# A minibinder for dTDP-4-dehydrorhamnose 3,5-epimerase

The target, dTDP-4-dehydrorhamnose 3,5-epimerase from Pseudomonadota: MKLRSAHASGWALFSAAVHRDERGWLMEALRIDALRAHAGPVQIVQQNLSHSRRGVLRGLHYQLGAPQGKVVQVLAGRVHDVIVDLRRGSPDLGTSFALELCAADAQMLWVPPGFAHGFLALEDSLLLYGLTQAWDARLDRAIRWDSPGLAIEWPLAGAEPILSERDRRAPTFGEAELFEHGAFDDGPHSTG

The starting minibinder, 64 residues long: MTEEEVEEAFARIFELADELNTGKPSEEERREIWEEIDELLQQLAAYYEENGLSSPFMVVHTAS

Predicted starting complex, target first:
Amino acid sequence: MKLRSAHASGWALFSAAVHRDERGWLMEALRIDALRAHAGPVQIVQQNLSHSRRGVLRGLHYQLGAPQGKVVQVLAGRVHDVIVDLRRGSPDLGTSFALELCAADAQMLWVPPGFAHGFLALEDSLLLYGLTQAWDARLDRAIRWDSPGLAIEWPLAGAEPILSERDRRAPTFGEAELFEHGAFDDGPHSTG
Amino acid sequence: MTEEEVEEAFARIFELADELNTGKPSEEERREIWEEIDELLQQLAAYYEENGLSSPFMVVHTAS
């Protein structure tokens, strides 16, 4: 697992090594030591595996109270992946970052605690993502995908995204509850 | 579903994903592959929901 790029706000893109032979393939889906070298003393405590059909947009999701870091991988398909810094006091508050993640590139995106995450499935996609805090329905939050002020350019080509009811009704960025000042001031392992 | 069957389901999903990534399935074959993946995901989702009270490490979401 090798670091490919990183941003001062704390997100990072890694690549996985894929080993193939006549019987199949092996991929190191996560090297926790490589992640911790960038992100500090994190642990993955839950993994989610999901299928999203082409045109599905999920997000922007985050969790208050017990903030989640995420390791996002595309096992099959291709997504337009978006993360947004939601930390009050961050110089990057409200900044969105977009990457295309596809299975062929064997990439992993580290999304630090304090970011919202979402994606548009550009084709049917199988995603695996690891969480540093377990999902809790009471703490789970969403921000509307098309929020004014976020300037996210979703590659919809004039089509409407397919949304869950929750994601369609999410508050805008201007209305949403964010991470307050000092929520992530634990020093150099902070990804903020 | 048994723990062994869970392992077999994951192995099958990753095998099908590899076919999508490195094979060159026809449009019909691709559709059949995704149908099988989704069926396996439904079985896994049911397994983890039944065992969710034991704080499962894995959570599965299907397309359907």

The site consists mostly of β-strands. The binder's tail pairs with the target strand running from V45 to H51, while its two helices cover a neighboring surface that includes target L49, L75, A76 and L126. All structures and binding effects described here are inferred by computation, not measured.

## The tail and its partner strand

Binder S54 lies in the loop leading into the tail, without a steady target contact. What happens to predicted binding with S54F?

It gets much weaker, and no reliable pose emerges. Serine has no contact to lose, so the contacts leave this unexplained. The starting design stays.

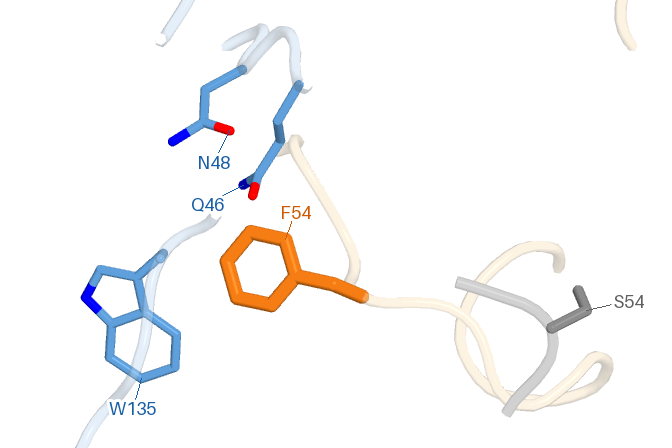
S54F on the earlier pose near target Q46, N48 and W135, with the old side chain gray, the new one orange and target residues blue. Only one of the repeated predictions is pictured each time, with dashes for its possible hydrogen bonds; the text follows the consensus of the predictions, so the two can differ.

The next step combines N21E, W34F, V59A and A63M. On the helices, N21 hydrogen-bonds to the backbone of target L75, and W34 covers target H51, A76 and D124 through L126. In the tail, V59 pairs with target Q47 and L49, and A63 meets target H51 and R53. What does this set do to predicted affinity?

It lowers it sharply, leaving the binder's placement uncertain. A smaller ring may cover W34's patch poorly, but any of these mutations could be responsible.

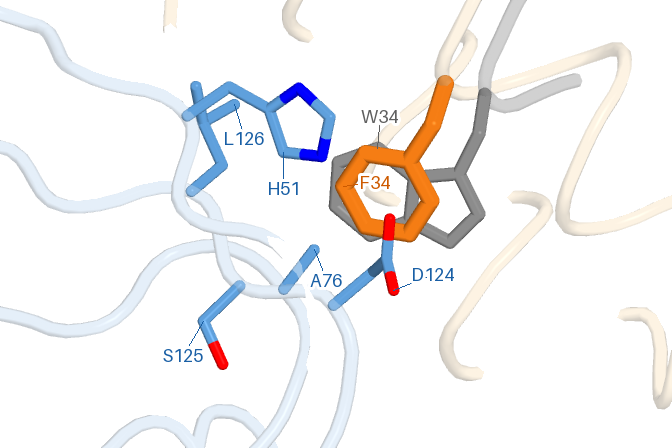
W34F beside target H51, A76, D124, S125 and L126.

Binder loop residue S55 has no lasting partner on the target. Is S55F a gain, a loss or neutral for predicted binding?

A loss. F55 only grazes target V45, and binder V59 stops packing against target Q46. The ring may disturb the tail while burying too little surface to compensate.

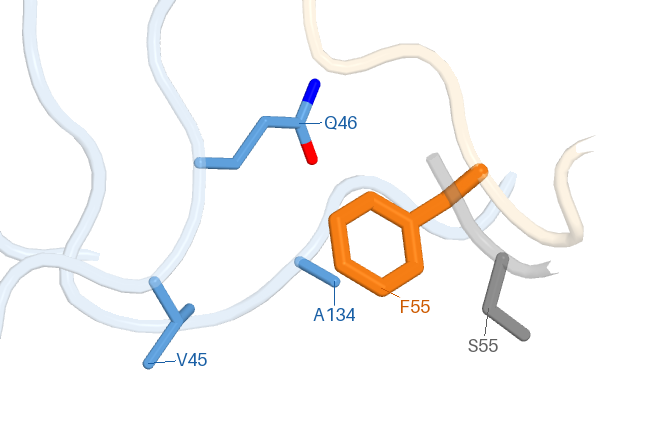
S55F near target V45, Q46 and A134, with the old binder overlaid on the new pose.

Now take F14Y, F57D, H61F and T62P. F14, on the first helix, rests against target W25 and L75. In the tail, F57 lies along target I44 through Q47, H61 makes backbone hydrogen bonds with target L49 and H51, and T62 brushes target H51. Would this combination be expected to mature affinity?

Yes, by a large margin, and it becomes the best design so far. The pose shifts: D57 forms a salt bridge with target R58, while F61 pairs with the backbone of target Q47 and packs against Q47 and N48. Y14 retains target L75, and P62 skims target V45 and Q47. Binder I13 and S55 gain contacts with target L49 and W135, respectively, while binder V59 leaves target Q46 and Q47.

The exchange of partners suggests that the tail now runs the opposite way along the target strand. A charge pair and a well-seated ring plausibly favor that arrangement, although no single mutation can take the credit.

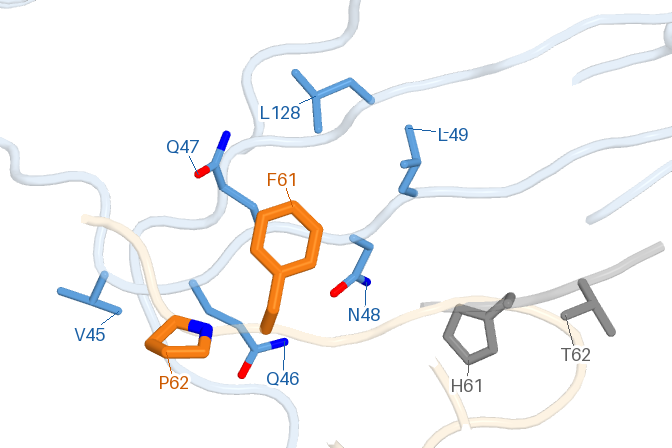
H61F and T62P near target V45 through L49 and L128, with the old binder overlaid on the new pose.

In this pose, binder S54 lightly touches target W135, and M58, in the same loop, lies against target N48 and S50. Are S54F and M58A together bad news for predicted binding?

No, it improves, and both carry forward. F54 still only brushes target W135, A58 keeps target N48 but not S50, and binder S55 loses its packing with W135. S54F alone was harmful in the starting design, so the shifted pose or the smaller residue at 58 may accommodate it. Alternatively, M58A may simply outweigh its cost.

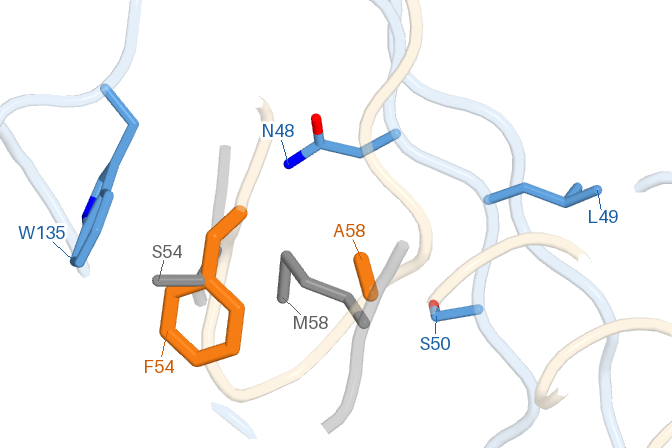
M58A and S54F beside target N48, L49, S50 and W135.

## The helical face and the adjoining strand

Consider A17Y, D18Y, W34R and A63V. On the helices, A17 grazes target L75, A76 and L126, D18 forms a salt bridge with target R20, and W34 covers its patch around target H51. In the tail, A63 now sits against target I44 and V45. What happens to binding if we make these mutations?

It is predicted to weaken greatly, with no dependable pose. Crowding at 17, removal of the charge at 18 and a new charge on a partly nonpolar patch are all possible causes.

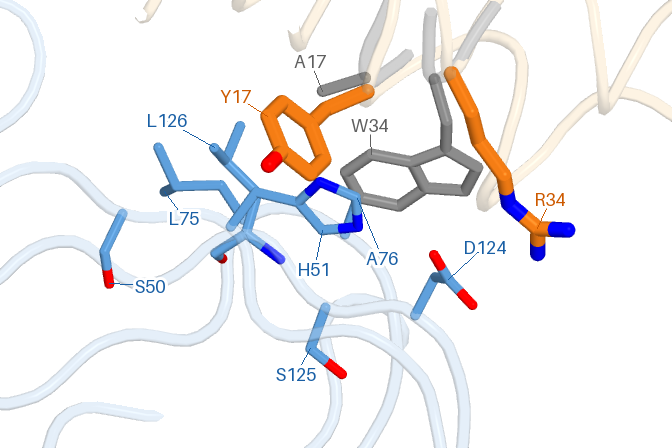
W34R and A17Y on the earlier pose, near target H51, L75, A76 and D124 through L126.

V60, on the binder's strand, contacts target Q46. What does V60A do to predicted affinity?

It raises it, giving a new best design so far. Alanine still reaches target Q46, while binder F54 now packs against target W135 and binder S55 hydrogen-bonds to target N48. Valine usually suits strands better, but removing its branches here may let the tail and preceding loop settle more closely.

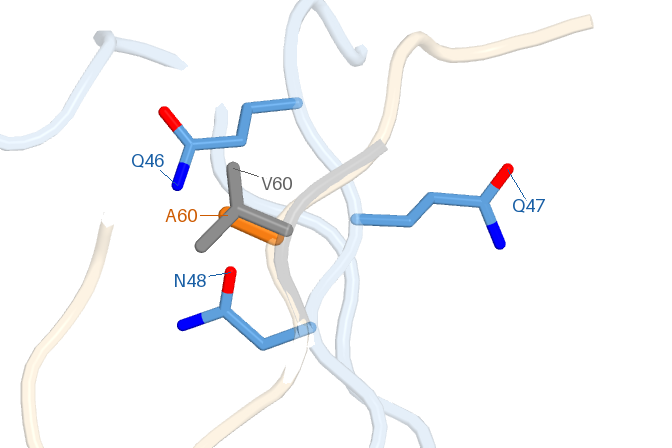
V60A beside target Q46, Q47 and N48.

Another step brings R30H, F54W, P62L and A63R. R30, on the second helix, brushes target E123, and F54 rests on target W135. P62 skims target V45 and Q47, and A63 contacts target I44 and V45. Is this variant a predicted gain, loss or neutral change?

A large loss, without a trustworthy pose. A long, charged arginine seems ill suited to A63's nonpolar partners, though its effect cannot be separated from the others.

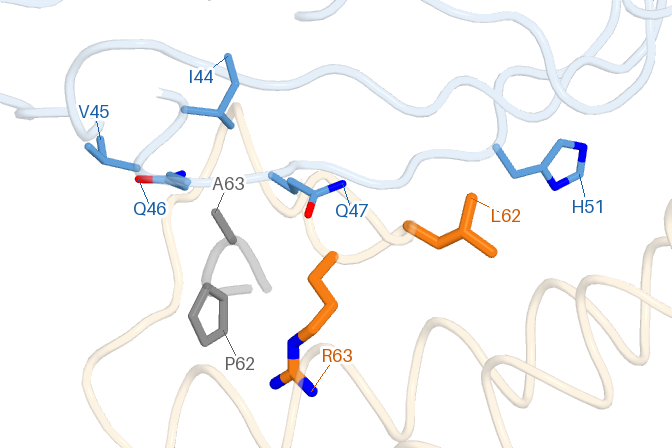
A63R and P62L on the earlier pose, near target I44 through Q47 and H51.

Binder A17, on the first helix, makes only glancing contact with target L75, A76 and L126. Would A17N count as affinity-maturing?

No, it erodes predicted affinity. Yet N17 hydrogen-bonds to the backbone of target L75 and packs against L75 and L126. Stripping water from a polar amide between leucines may cost more than the new bond repays.

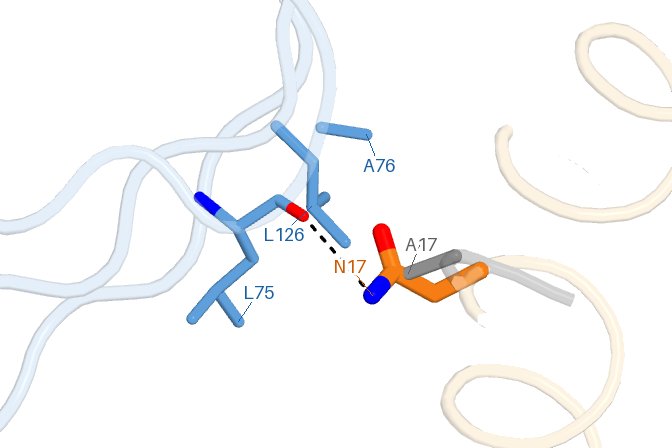
A17N beside target L75, A76 and L126.

Next come I13V, L41V, D57S and F61I. Helix residues I13 and L41 both touch target L49, and D57 has its salt bridge to target R58. F61 pairs with target Q47 and packs against Q47, N48 and L128. Is this set bad news for binding?

Yes, predicted binding suffers badly, and the binder cannot be placed with confidence. Shorter side chains around target L49, the missing charge and the missing ring could each contribute.

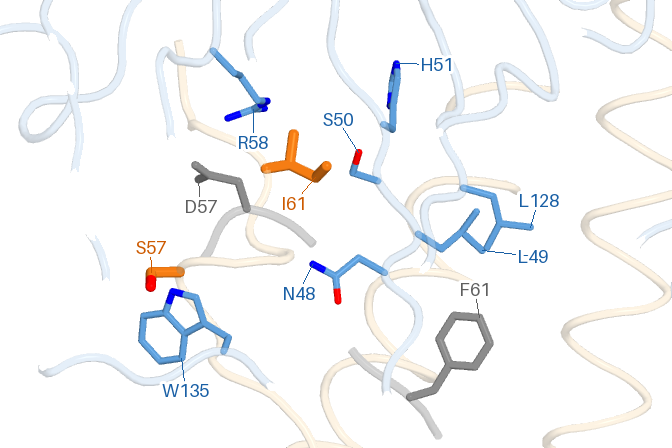
F61I and D57S on the earlier pose, near target N48 through H51, R58, L128 and W135.

F61H restores the starting residue at the binder strand position that contacts target Q47, N48 and L128. What happens to predicted binding with this mutation alone?

It gets much weaker. Binder H61 holds no steady target contact, and binder D57 stops packing against target R58, though it gains a hydrogen bond to the target's own H61. Binder A63 also loses target I44 and V45. The nonpolar phenyl ring appears to anchor this tail arrangement in a way that the smaller, more polar histidine cannot.

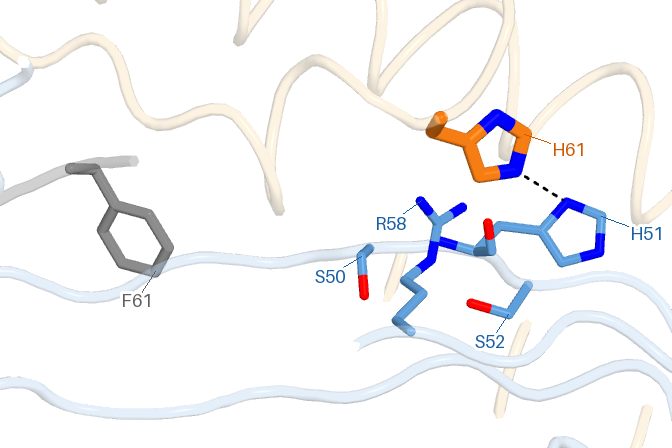
F61H with target S50, H51, S52 and R58, the old binder overlaid on the new pose.

## The loop and the helix contacts

In the best design so far, Y14 on the first helix no longer has a steady target contact. What does Y14E do to predicted affinity?

It lowers it greatly. E14 just grazes target G24 and W25, and binder L20 loses its contact with target A76. These changes hardly explain so large a drop, but tyrosine may help position the helix, or a negative charge may be unwelcome here.

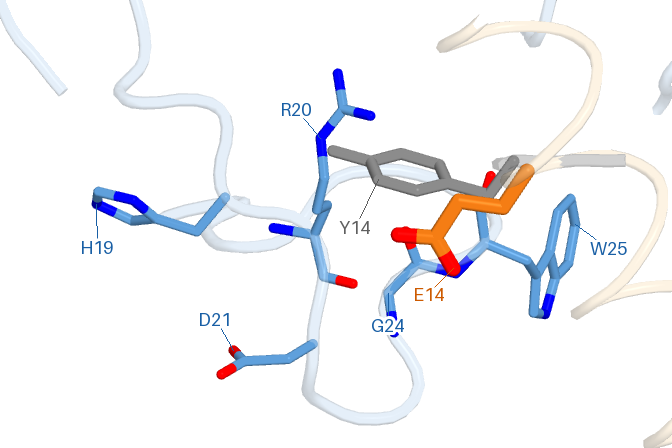
Y14E near target H19, R20, D21, G24 and W25.

Take F54V, D57M, A58L and A63G together. On the target, F54 meets W135, D57 meets R58, A58 meets N48, and A63 meets I44 and V45. Is the predicted result a gain, a loss or neutral?

A large loss, with a shifted pose. V54 keeps target W135, but M57 cannot form the salt bridge and G63 has no steady partner. Binder L58 and A60 now make backbone bonds with target L49 and H51, respectively, while binder F61 loses its bond to target Q47. The strand seems to adopt a less favorable alignment, for which no one mutation can be blamed.

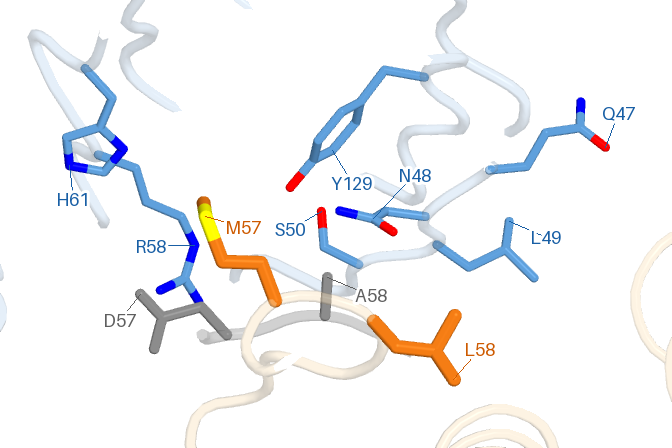
A58L and D57M near target Q47 through S50, R58, H61 and Y129.

This step joins R30H, L41R, S55T and A58L. On the second helix, R30 brushes target E123 and L41 contacts target L49. In the loop, S55 hydrogen-bonds to target N48, which A58 also touches. Would the set be expected to mature affinity?

No, predicted affinity erodes severely, and no convincing pose remains. Arginine may bury a charge beside target L49, and the bulkier loop residues may crowd target N48.

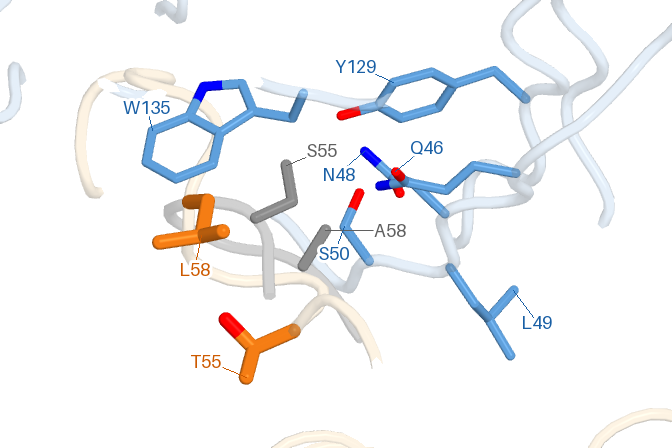
A58L and S55T on the earlier pose, near target Q46, N48, L49, S50, Y129 and W135.

Now consider Y14E, N21I, P56W and D57E. Y14 lacks a steady partner, and N21 bonds to the backbone of target L75. In the loop, P56 rests on target W135 and D57 pairs with target R58. Is this combination bad news for predicted binding?

Yes, it falls steeply, and the pose is uncertain. Y14E is already very damaging alone, and isoleucine cannot supply a side-chain hydrogen bond. The result therefore says little about whether glutamate could serve at 57.

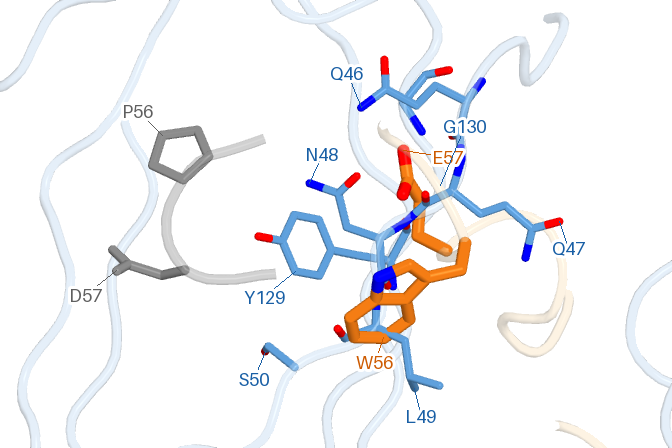
P56W and D57E on the earlier pose, near target Q46 through S50 and Y129 through L131.

## The binder's aromatic contacts

W34, on the second helix, spans target H51, A76, D124, S125 and L126. What happens to predicted binding with W34N?

It gets weaker. N34 hydrogen-bonds to target H51 and touches D124, but gives up A76, S125 and L126. Binder I37 and L41 gain contact with target H51, and binder A58 with target S50. These additions apparently cannot replace the broad surface that tryptophan buries.

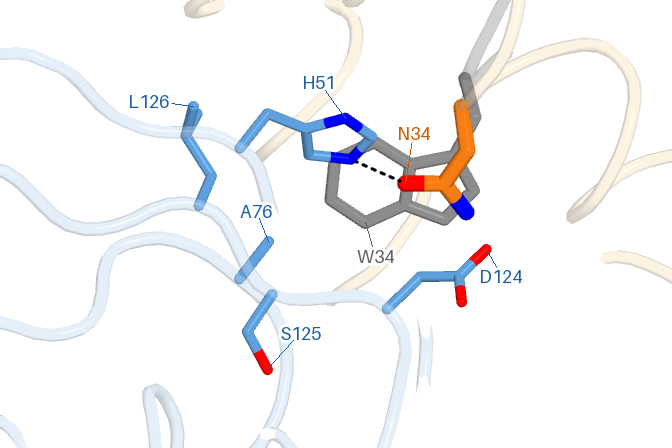
W34N beside target H51, A76, D124, S125 and L126.

Another set is F10Y, Y14S, R30M and S64N. On the helices, F10 contacts target L49, Y14 has no steady partner, and R30 brushes target E123. The terminal S64 grazes target Q47. What do these mutations do to predicted affinity?

They lower it sharply, leaving no reliable pose. A hydroxyl near target L49 could be costly, as could losing the ring at 14, which would agree with Y14E. Neither effect is isolated here.

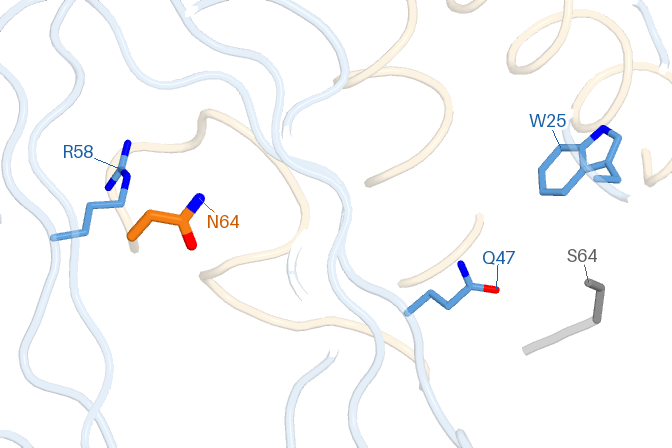
S64N on the earlier pose, with target W25, Q47 and R58.

F61Y adds a hydroxyl to the binder ring lying against target Q47, N48 and L128. Is it a predicted gain, loss or neutral change?

A loss. Y61 keeps its backbone bond and packing with target Q47 but loses N48 and L128. Binder A63 gains a backbone bond to target V45, which does not make up the difference. Together with F61H, this suggests that the spot prefers a ring without polar groups.

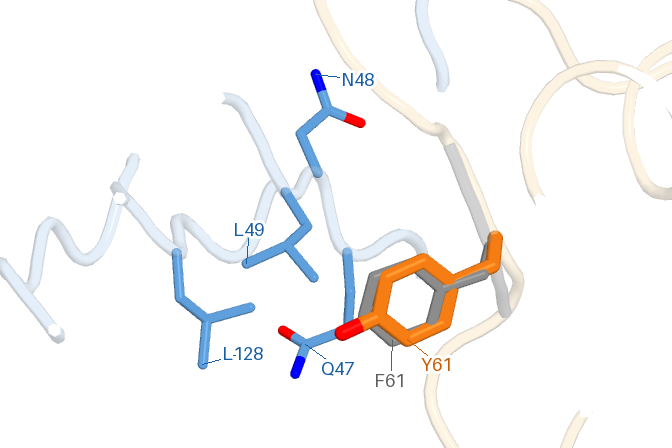
F61Y beside target Q47, N48, L49 and L128.

## The whole interface

The best design overall carries F14Y, S54F, F57D, M58A, V60A, H61F and T62P. It is predicted to bind far better than the start, and its interface is modeled with confidence.

Its sequence: MTEEEVEEAFARIYELADELNTGKPSEEERREIWEEIDELLQQLAAYYEENGLFSPDAVAFPAS

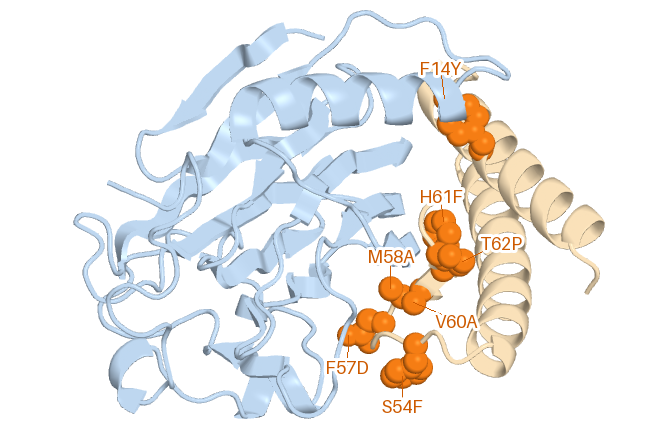
The final complex, with the target pale blue, the binder pale orange and side chains that differ from the start as orange spheres.

The predictions favor a binder strand whose positions 59 and 61 pair with the backbone of target L49 and Q47. Single mutations support phenylalanine over histidine or tyrosine at 61, and alanine over valine at 60. The favored tail also places D57 against target R58, F54 and P56 against target W135, small residues at 55 and 58 beside target N48, and A63 against target I44 and V45. Evidence for these is less direct, coming mostly from combined mutations.

On the helices, the predictions favor a broad tryptophan at 34, a small alanine at 17 and tyrosine over glutamate at 14. The best design also keeps nonpolar F10, I13 and L41 around target L49, N21 bonded to the backbone of target L75, and D38 engaging target H51 and R53. They argue against trading nonpolar packing for a hydrogen bond, putting a bulky ring at 55, or altering the tail in ways that pull F61 off its partner strand.